Q: The target is a bacterial cytochrome c: MKKHIKLLTISSVLALTTWGAVSFAHSEHFTKNTRSAEQSYDFRTSTMSIYKWYLSPMGAMVKGKTEFNAKAFAQYAAGLEAIATINLLEGFPKESGEDHVDDSDAKEKIWSHWEDFETKYKNLQQEAKKLVATTKTGKEADIKAQFKKTAGACAACHKEYKTK

The starting binder is a nanobody: QVQLQESGGGLVQAGGSLRLSCAASGRTDDIDEMGWYRQAPGKERELVATIFLGIVEDYADSVRGRFTIARDNAKNTVYLQMNSLNPEDTAVYYCNAGDSFWFSKKGGDYWGQGTQVTVSS

Structure prediction before any mutation:
Amino acid sequence: MKKHIKLLTISSVLALTTWGAVSFAHSEHFTKNTRSAEQSYDFRTSTMSIYKWYLSPMGAMVKGKTEFNAKAFAQYAAGLEAIATINLLEGFPKESGEDHVDDSDAKEKIWSHWEDFETKYKNLQQEAKKLVATTKTGKEADIKAQFKKTAGACAACHKEYKTK
Amino acid sequence: QVQLQESGGGLVQAGGSLRLSCAASGRTDDIDEMGWYRQAPGKERELVATIFLGIVEDYADSVRGRFTIARDNAKNTVYLQMNSLNPEDTAVYYCNAGDSFWFSKKGGDYWGQGTQVTVSS
């Protein structure tokens, strides 16, 4: 007669205790974090500083302040597209605009017109992708024209949603 | 830190033209947008035209096709060419300049004193 009872008992106990303890312990260790209006303001303004870093040298080439260099332009365009993958909209929670954050000039109408605000940001993301694609195969004139469209997508949000 | 001086306003008959100028001086390195706003008596100040990064022009619908904004980079000056003027264009016109990057007042936001434009019928 074989030792069947010991094998079944050990296997059943190990499987039940290991699975249950691991699942329960991992789900209970962390407290939920929330983002304040001030933290969200810092996130969105920091993100905008990075956008400016990549846009400014491309803008200088397009308007003739610096010599056009297709290789350098392509590197700046790739950086712009990379930052555009960040979900900037997370930086605009309700009650984080100019009435709630002293240094902010984000209009309160952002939140009553959220769908339009979101559409405008998604359009910027799309224009940044088009810009990168154009830098790979386009002539200087095509690159400059696409940059103007991409910069225009940046300005569209500013026009509607920034206080003056 | 940044000073804006408008000029070129005045009295003109309907159908006429004016060219406004705005000269910027001081710490202009961080200015990435300039524009024109106007305020008629009893009305709120409204956008007329902007130029972003010196290359992206935008206009209010009421002036599109009649007004043109341009920047002279050599002189740090922005112009508003106003054609086919009508009495509804009568207002004080203000130059504005700022750092449009964005949703932050820390970059500075500067206004000129304003120049009167009066269009007679």

Where do they meet?

A: On a largely helical, lysine-rich surface. The binder's CDR2 covers target Val62, Phe147 and Ala151, while CDR3 reaches Met48, Phe92 and the loop around Asp105. Acidic binder residues pair with target Lys52, Lys159 and Lys164. Numbering is sequential along each chain, with no antibody scheme. All structures and outcomes here are computational predictions about the interface, not measurements.

Q: What does swapping binder phenylalanine 101 to isoleucine do?

A: Predicted affinity decreases. The ring lies against target Met48, Tyr51, Lys52 and Leu55. Isoleucine gains a backbone hydrogen bond to target His158 but loses Tyr51 and Leu55, probably because it is too short to span the patch.

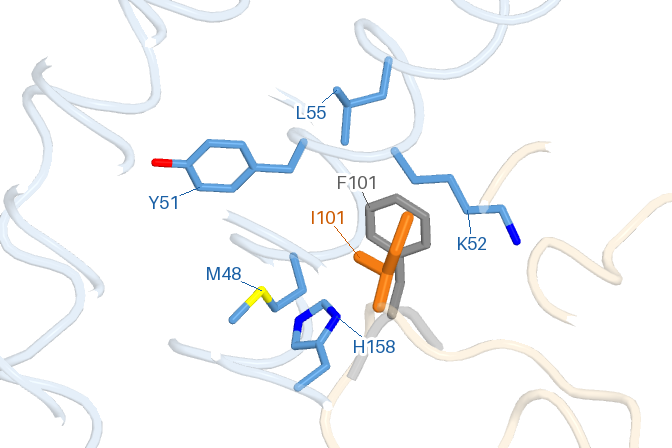
Phenylalanine 101 (gray) to isoleucine (orange), with target Met48, Tyr51, Lys52 and Leu55 in blue. The close-ups each come from a single predicted structure, whose polar contacts are dashed; the text counts only contacts that most of the models share.

Q: And glutamate 33 to valine with phenylalanine 103 to leucine?

A: This mutant is predicted to bind worse. Glu33's salt bridge to target Lys164 goes, as do Phe103's contacts with target Phe92, Asp105, Ala106 and Lys162. Neither replacement finds a lasting partner, and the binder shifts position. Either swap could be responsible.

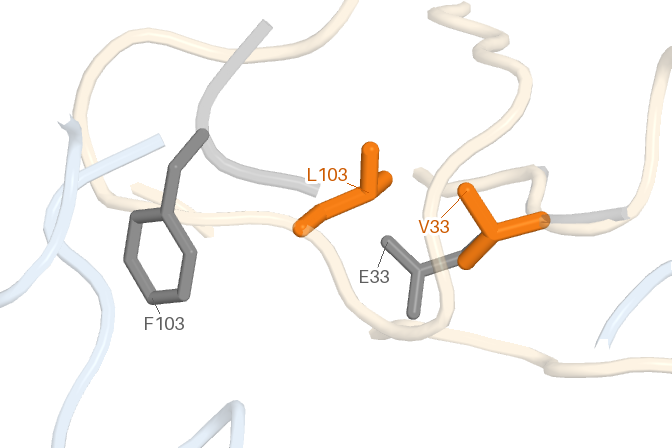
Glutamate 33 to valine and phenylalanine 103 to leucine, with the old binder overlaid on the new pose.

Q: What about tryptophan 102 to serine?

A: Predicted affinity increases, making this the running best. Tryptophan only grazes the target, whereas with serine the backbone hydrogen-bonds to target Lys162. Shedding an underused bulky ring may let the loop settle.

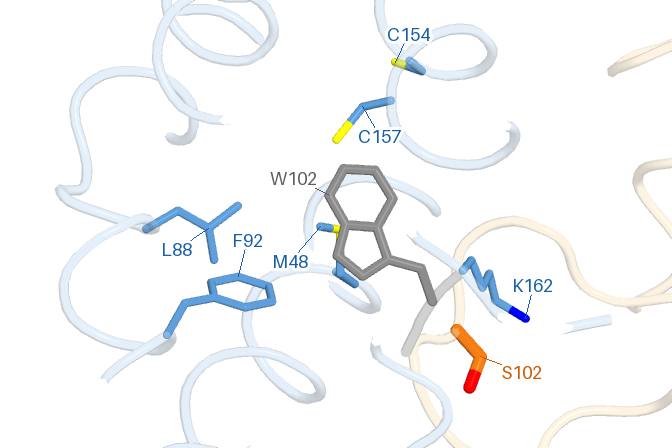
Tryptophan 102 to serine, near target Met48, Phe92 and Lys162.

Q: With Ser102 in place, how does glycine 98 to serine fare?

A: Predicted binding is about the same, so the swap is set aside. Glycine has no stable contact, and serine adds a hydrogen bond to target Lys164. Contacts elsewhere with target Lys63, Asp105 and Ala106 are lost, perhaps cancelling the gain.

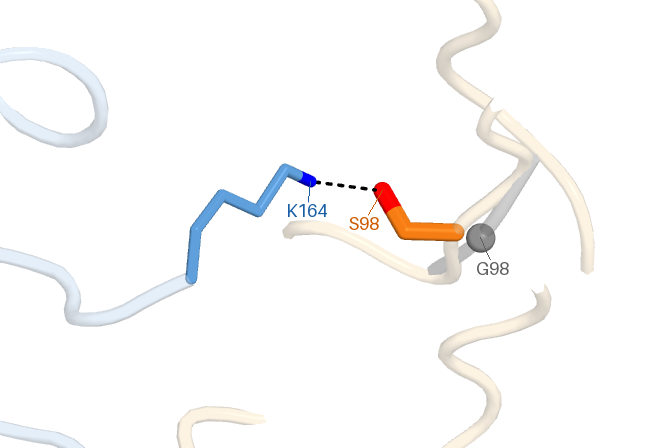
Glycine 98 to serine, beside target Lys164.

Q: Aspartate 99 to glutamate?

A: Predicted affinity decreases sharply. The salt bridge to target Lys52 gives way to a backbone hydrogen bond to target Lys162, and binder Asp109 loses its bridge to target Lys164. The charge is unchanged, so the extra length seems to be the problem.

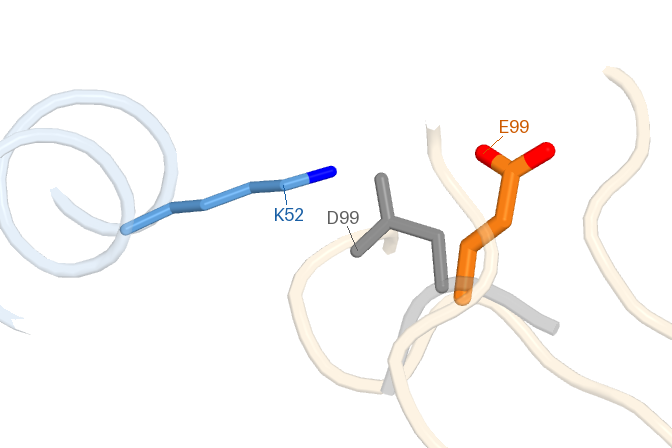
Aspartate 99 to glutamate, with target Lys52.

Q: What happens with isoleucine 55 to methionine?

A: The mutant is predicted to bind far worse. Methionine keeps isoleucine's contacts with target Val62, Lys63 and Phe147 and adds Gly59, so the local contacts don't explain it. More distant losses may matter, including binder Asp32's salt bridge to target Lys52.

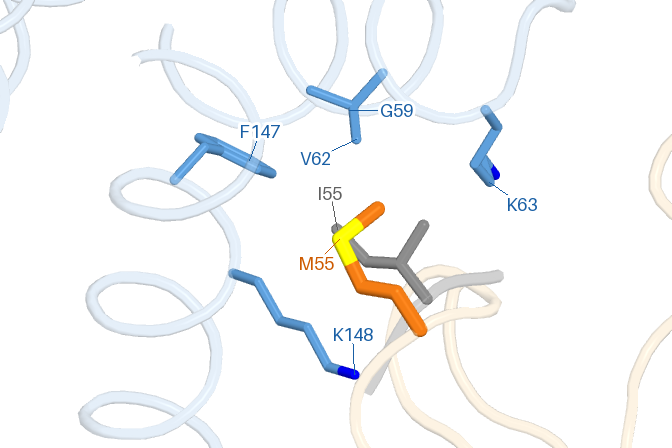
Isoleucine 55 to methionine, among target Gly59, Val62, Lys63 and Phe147.

Q: And aspartate 109 to asparagine?

A: It is predicted to bind better and joins Ser102 in the running best. Neutral asparagine gives up the salt bridge to target Lys164, while binder Glu33 regains one. Possibly the acids were competing for that lysine, and removing one charge eases their repulsion.

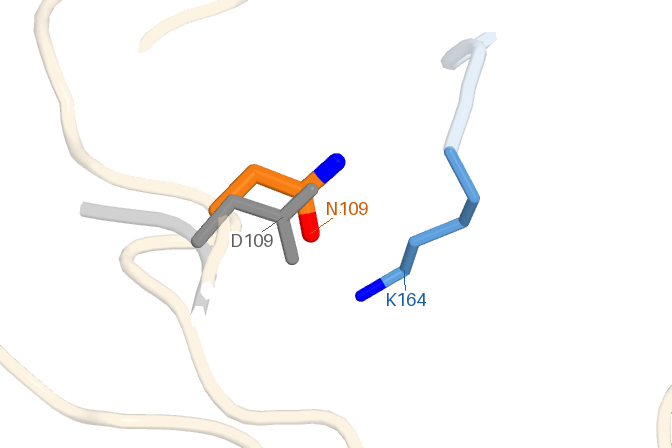
Aspartate 109 to asparagine, beside target Lys164.

Q: How about isoleucine 55 to valine?

A: Predicted affinity hardly moves, and isoleucine stays. Valine holds the same target residues, Val62, Lys63 and Phe147, and also meets Lys148. Unlike methionine, both branch close to the backbone, a shape that may suit this spot.

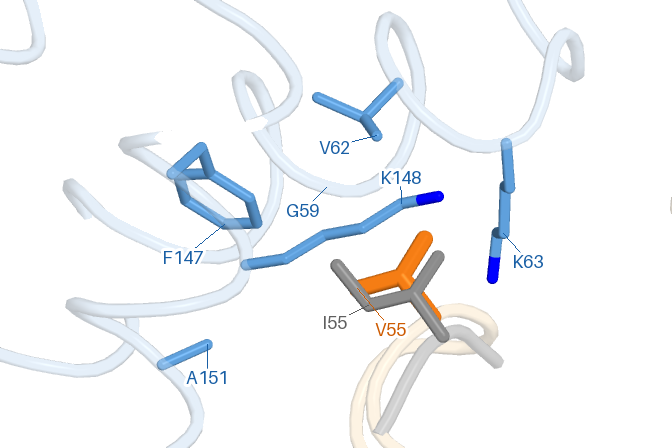
Isoleucine 55 to valine, among target Val62, Lys63, Phe147 and Lys148.

Q: Serine 100 to glycine?

A: Predicted binding is essentially level, so the running best stands. The hydrogen bond to target His158 comes from the backbone and survives, suggesting that serine's side chain adds little.

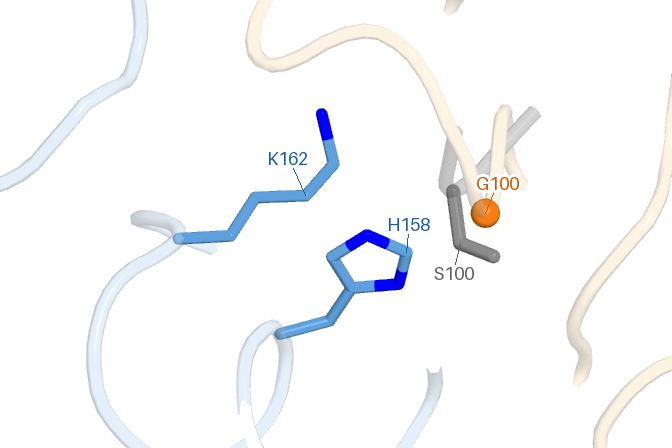
Serine 100 to glycine, near target His158 and Lys162.

Q: What does leucine 53 to valine do?

A: It brings a large decrease in predicted affinity. Leucine rests against target Phe147, while the shorter valine merely brushes target Lys63 and Ala151. Being hydrophobic is apparently not enough without the length to reach that ring.

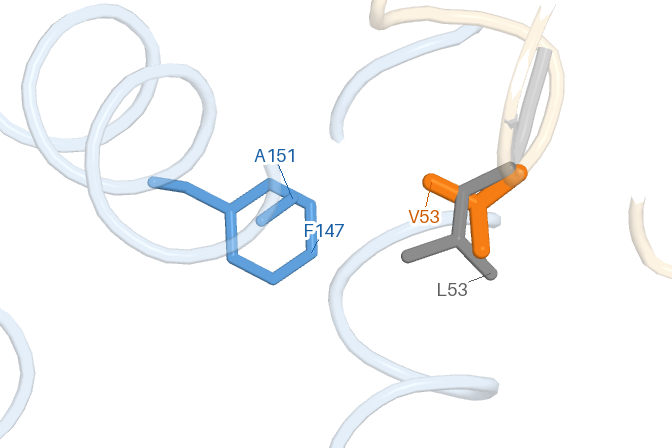
Leucine 53 to valine, with target Phe147 and Ala151.

Q: And asparagine 96 to lysine?

A: This one is predicted to bind worse. Asparagine hydrogen-bonds to target Lys164. The swap removes that bond and brings a positive charge near another, which is probably unfavorable.

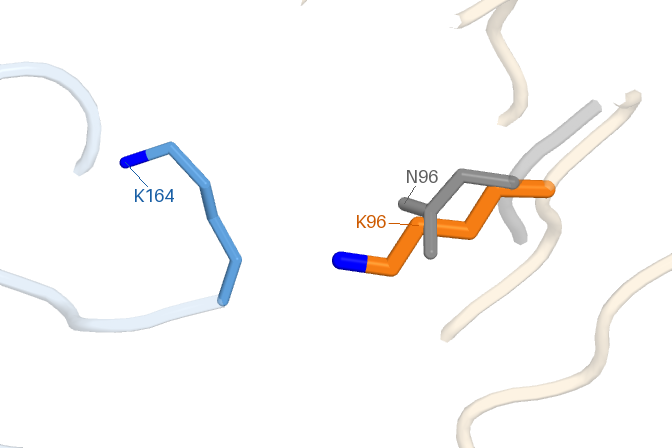
Asparagine 96 to lysine, beside target Lys164.

Q: What about glutamate 33 to leucine with aspartate 99 to phenylalanine?

A: Predicted affinity decreases. Salt bridges to target Lys164 and Lys52 disappear. Phe99 does lean against Lys52, but Leu33 scarcely reaches Lys164. Nonpolar contact seems a poor substitute for charge pairing here, though the swaps' effects can't be separated.

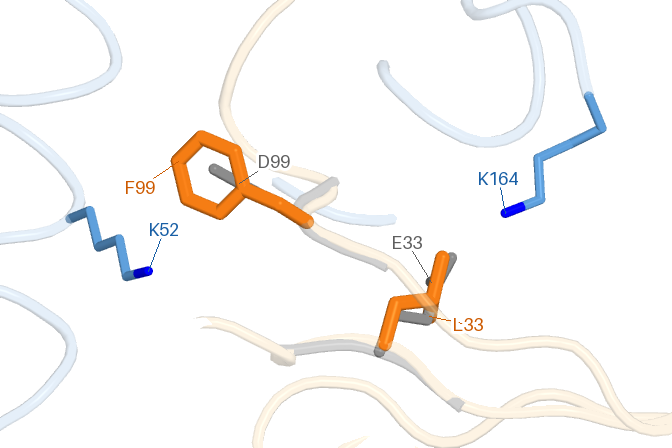
Glutamate 33 to leucine and aspartate 99 to phenylalanine, with target Lys52 and Lys164.

Q: Serine 100 to lysine together with serine 102 to glycine?

A: The pair is predicted to bind much worse. Lys100 keeps the backbone bond to target His158 and adds contact with Ala155, while position 102 touches the target only lightly before and after. Elsewhere, hydrogen bonds to target Lys164 and Asp102 vanish. Added positive charge near target lysines or a floppier loop might contribute, but neither is isolated.

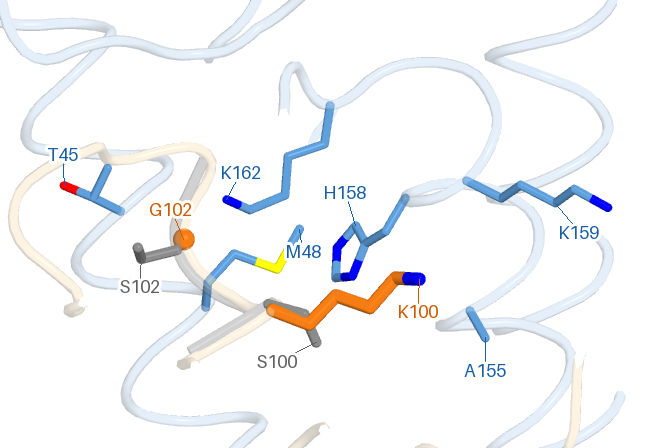
Serine 100 to lysine and serine 102 to glycine, near target Met48, Ala155, His158 and Lys162.

Q: And glycine 98 to serine together with phenylalanine 103 to tryptophan?

A: Predicted affinity increases, and both swaps enter the running best. Tryptophan keeps phenylalanine's place among target Met48, Phe92, Ala106, His158, Tyr161 and Lys162, and adds a hydrogen bond to His158. Ser98 bonds to target Lys164, and binder Lys105 gains a salt bridge to target Glu98. Ser98 alone made little difference, which hints at the tryptophan, but that mutant still had Asp109, so the credit remains uncertain.

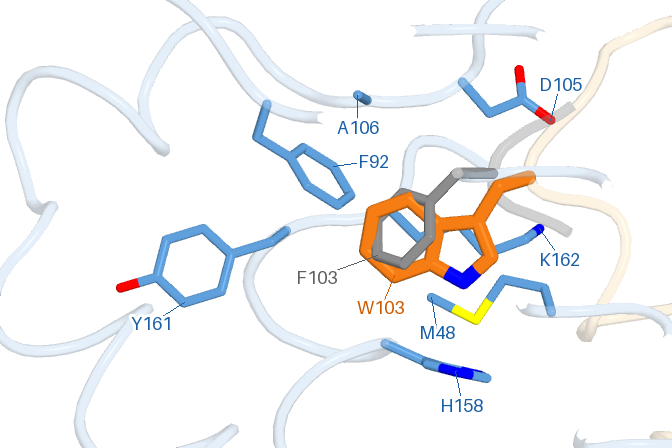
Phenylalanine 103 to tryptophan, among target Met48, Phe92, His158 and Tyr161.

Q: From there, what does tryptophan 103 to isoleucine do?

A: The mutant is predicted to bind worse. Isoleucine lies against target Arg44, Thr45, Met48 and Lys162, losing Phe92, Ala106 and Tyr161 along with the hydrogen bonds to Asp105 and His158. Filling this pocket appears to take an aromatic ring.

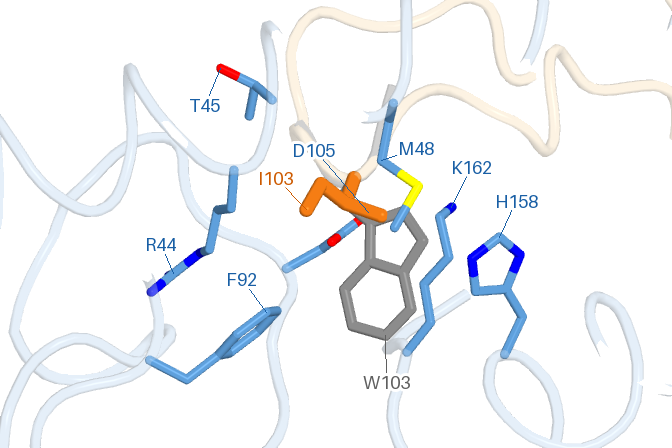
Tryptophan 103 to isoleucine, with target Arg44, Thr45, Met48, Phe92 and His158.

Q: Phenylalanine 101 to threonine?

A: Predicted affinity decreases. Of the ring's target partners, Tyr51, Lys52 and Leu55, threonine retains only Lys52. Isoleucine lost the same partners, supporting the idea that this position needs reach.

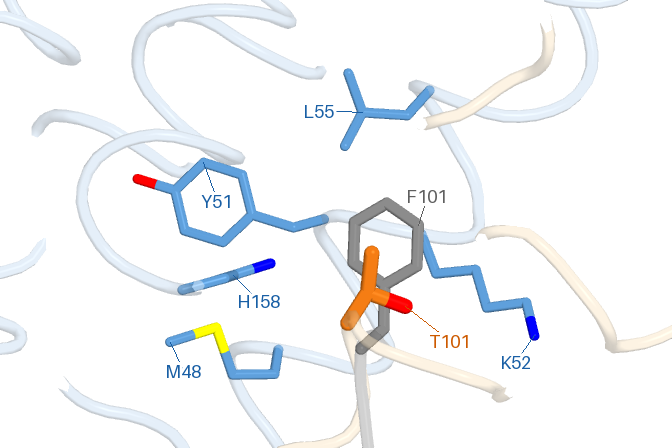
Phenylalanine 101 to threonine, near target Tyr51, Lys52 and Leu55.

Q: What if the rings trade places, phenylalanine 101 to tryptophan and tryptophan 103 to phenylalanine?

A: That arrangement is predicted to bind worse. Trp101 touches target Lys52 and Leu55 but misses Tyr51, and Phe103 occupies the pocket without the hydrogen bond to target His158. Either loss could account for the result.

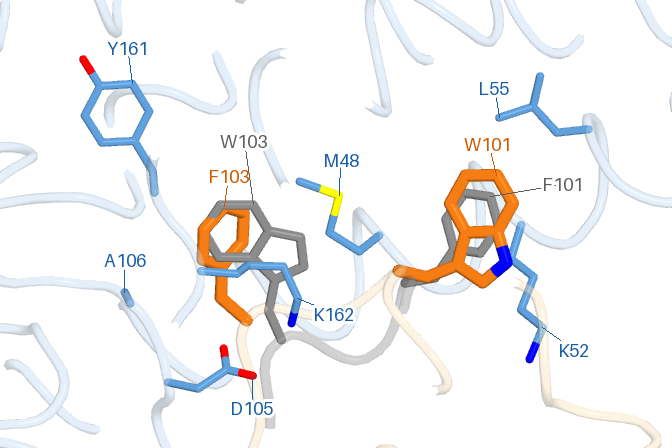
Phenylalanine 101 to tryptophan and tryptophan 103 to phenylalanine, with target Met48, Lys52, Leu55 and Tyr161.

Q: How does aspartate 32 to tyrosine fare?

A: Predicted binding is roughly unchanged, and aspartate stays. Tyrosine replaces the salt bridge to target Lys52 with close contact against Lys52 and Ser56, apparently an even trade.

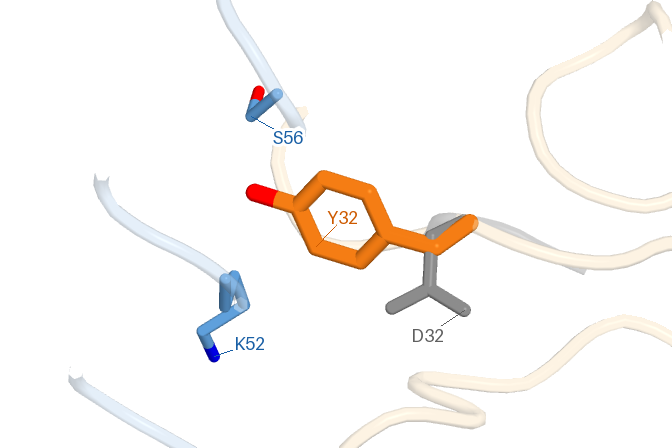
Aspartate 32 to tyrosine, beside target Lys52 and Ser56.

Q: Which design comes out best overall?

A: The one combining glycine 98 to serine, tryptophan 102 to serine, phenylalanine 103 to tryptophan and aspartate 109 to asparagine. It is predicted to bind far better than the start, with a confidently modelled interface.

Its sequence is: QVQLQESGGGLVQAGGSLRLSCAASGRTDDIDEMGWYRQAPGKERELVATIFLGIVEDYADSVRGRFTIARDNAKNTVYLQMNSLNPEDTAVYYCNASDSFSWSKKGGNYWGQGTQVTVSS

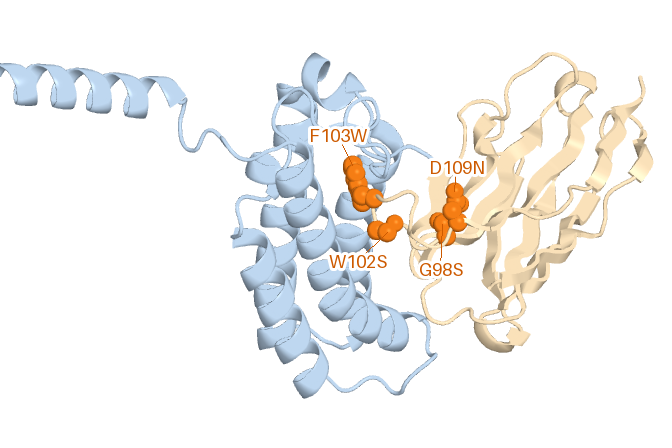
The final complex, with the target pale blue, the binder pale orange and the changed side chains as orange spheres.

Q: So what does this target want from a binder?

A: The predictions favor aromatic anchors in CDR3: Phe101 across target Tyr51, Lys52 and Leu55, and Trp103 in the pocket lined by target Met48, Phe92, His158 and Tyr161. Between them, at binder position 102, serine is preferred to tryptophan. In CDR2, they favor Leu53 reaching target Phe147, and isoleucine or valine at position 55.

Around these anchors, they favor acidic or polar partners for the target's lysines: binder Asp99 for Lys52, and binder Glu33, Asn96 and Ser98 for Lys164, with neutral asparagine at 109. Binder position 32 tolerates tyrosine, and 100 tolerates glycine.

They argue against smaller, nonaromatic residues at binder positions 101 and 103, lysine at 96, and stripping the acids from 33 and 99 together. Even conservative swaps need care: glutamate at 99, valine at 53 and methionine at 55 each preserve the general chemistry, yet each greatly decreases predicted affinity.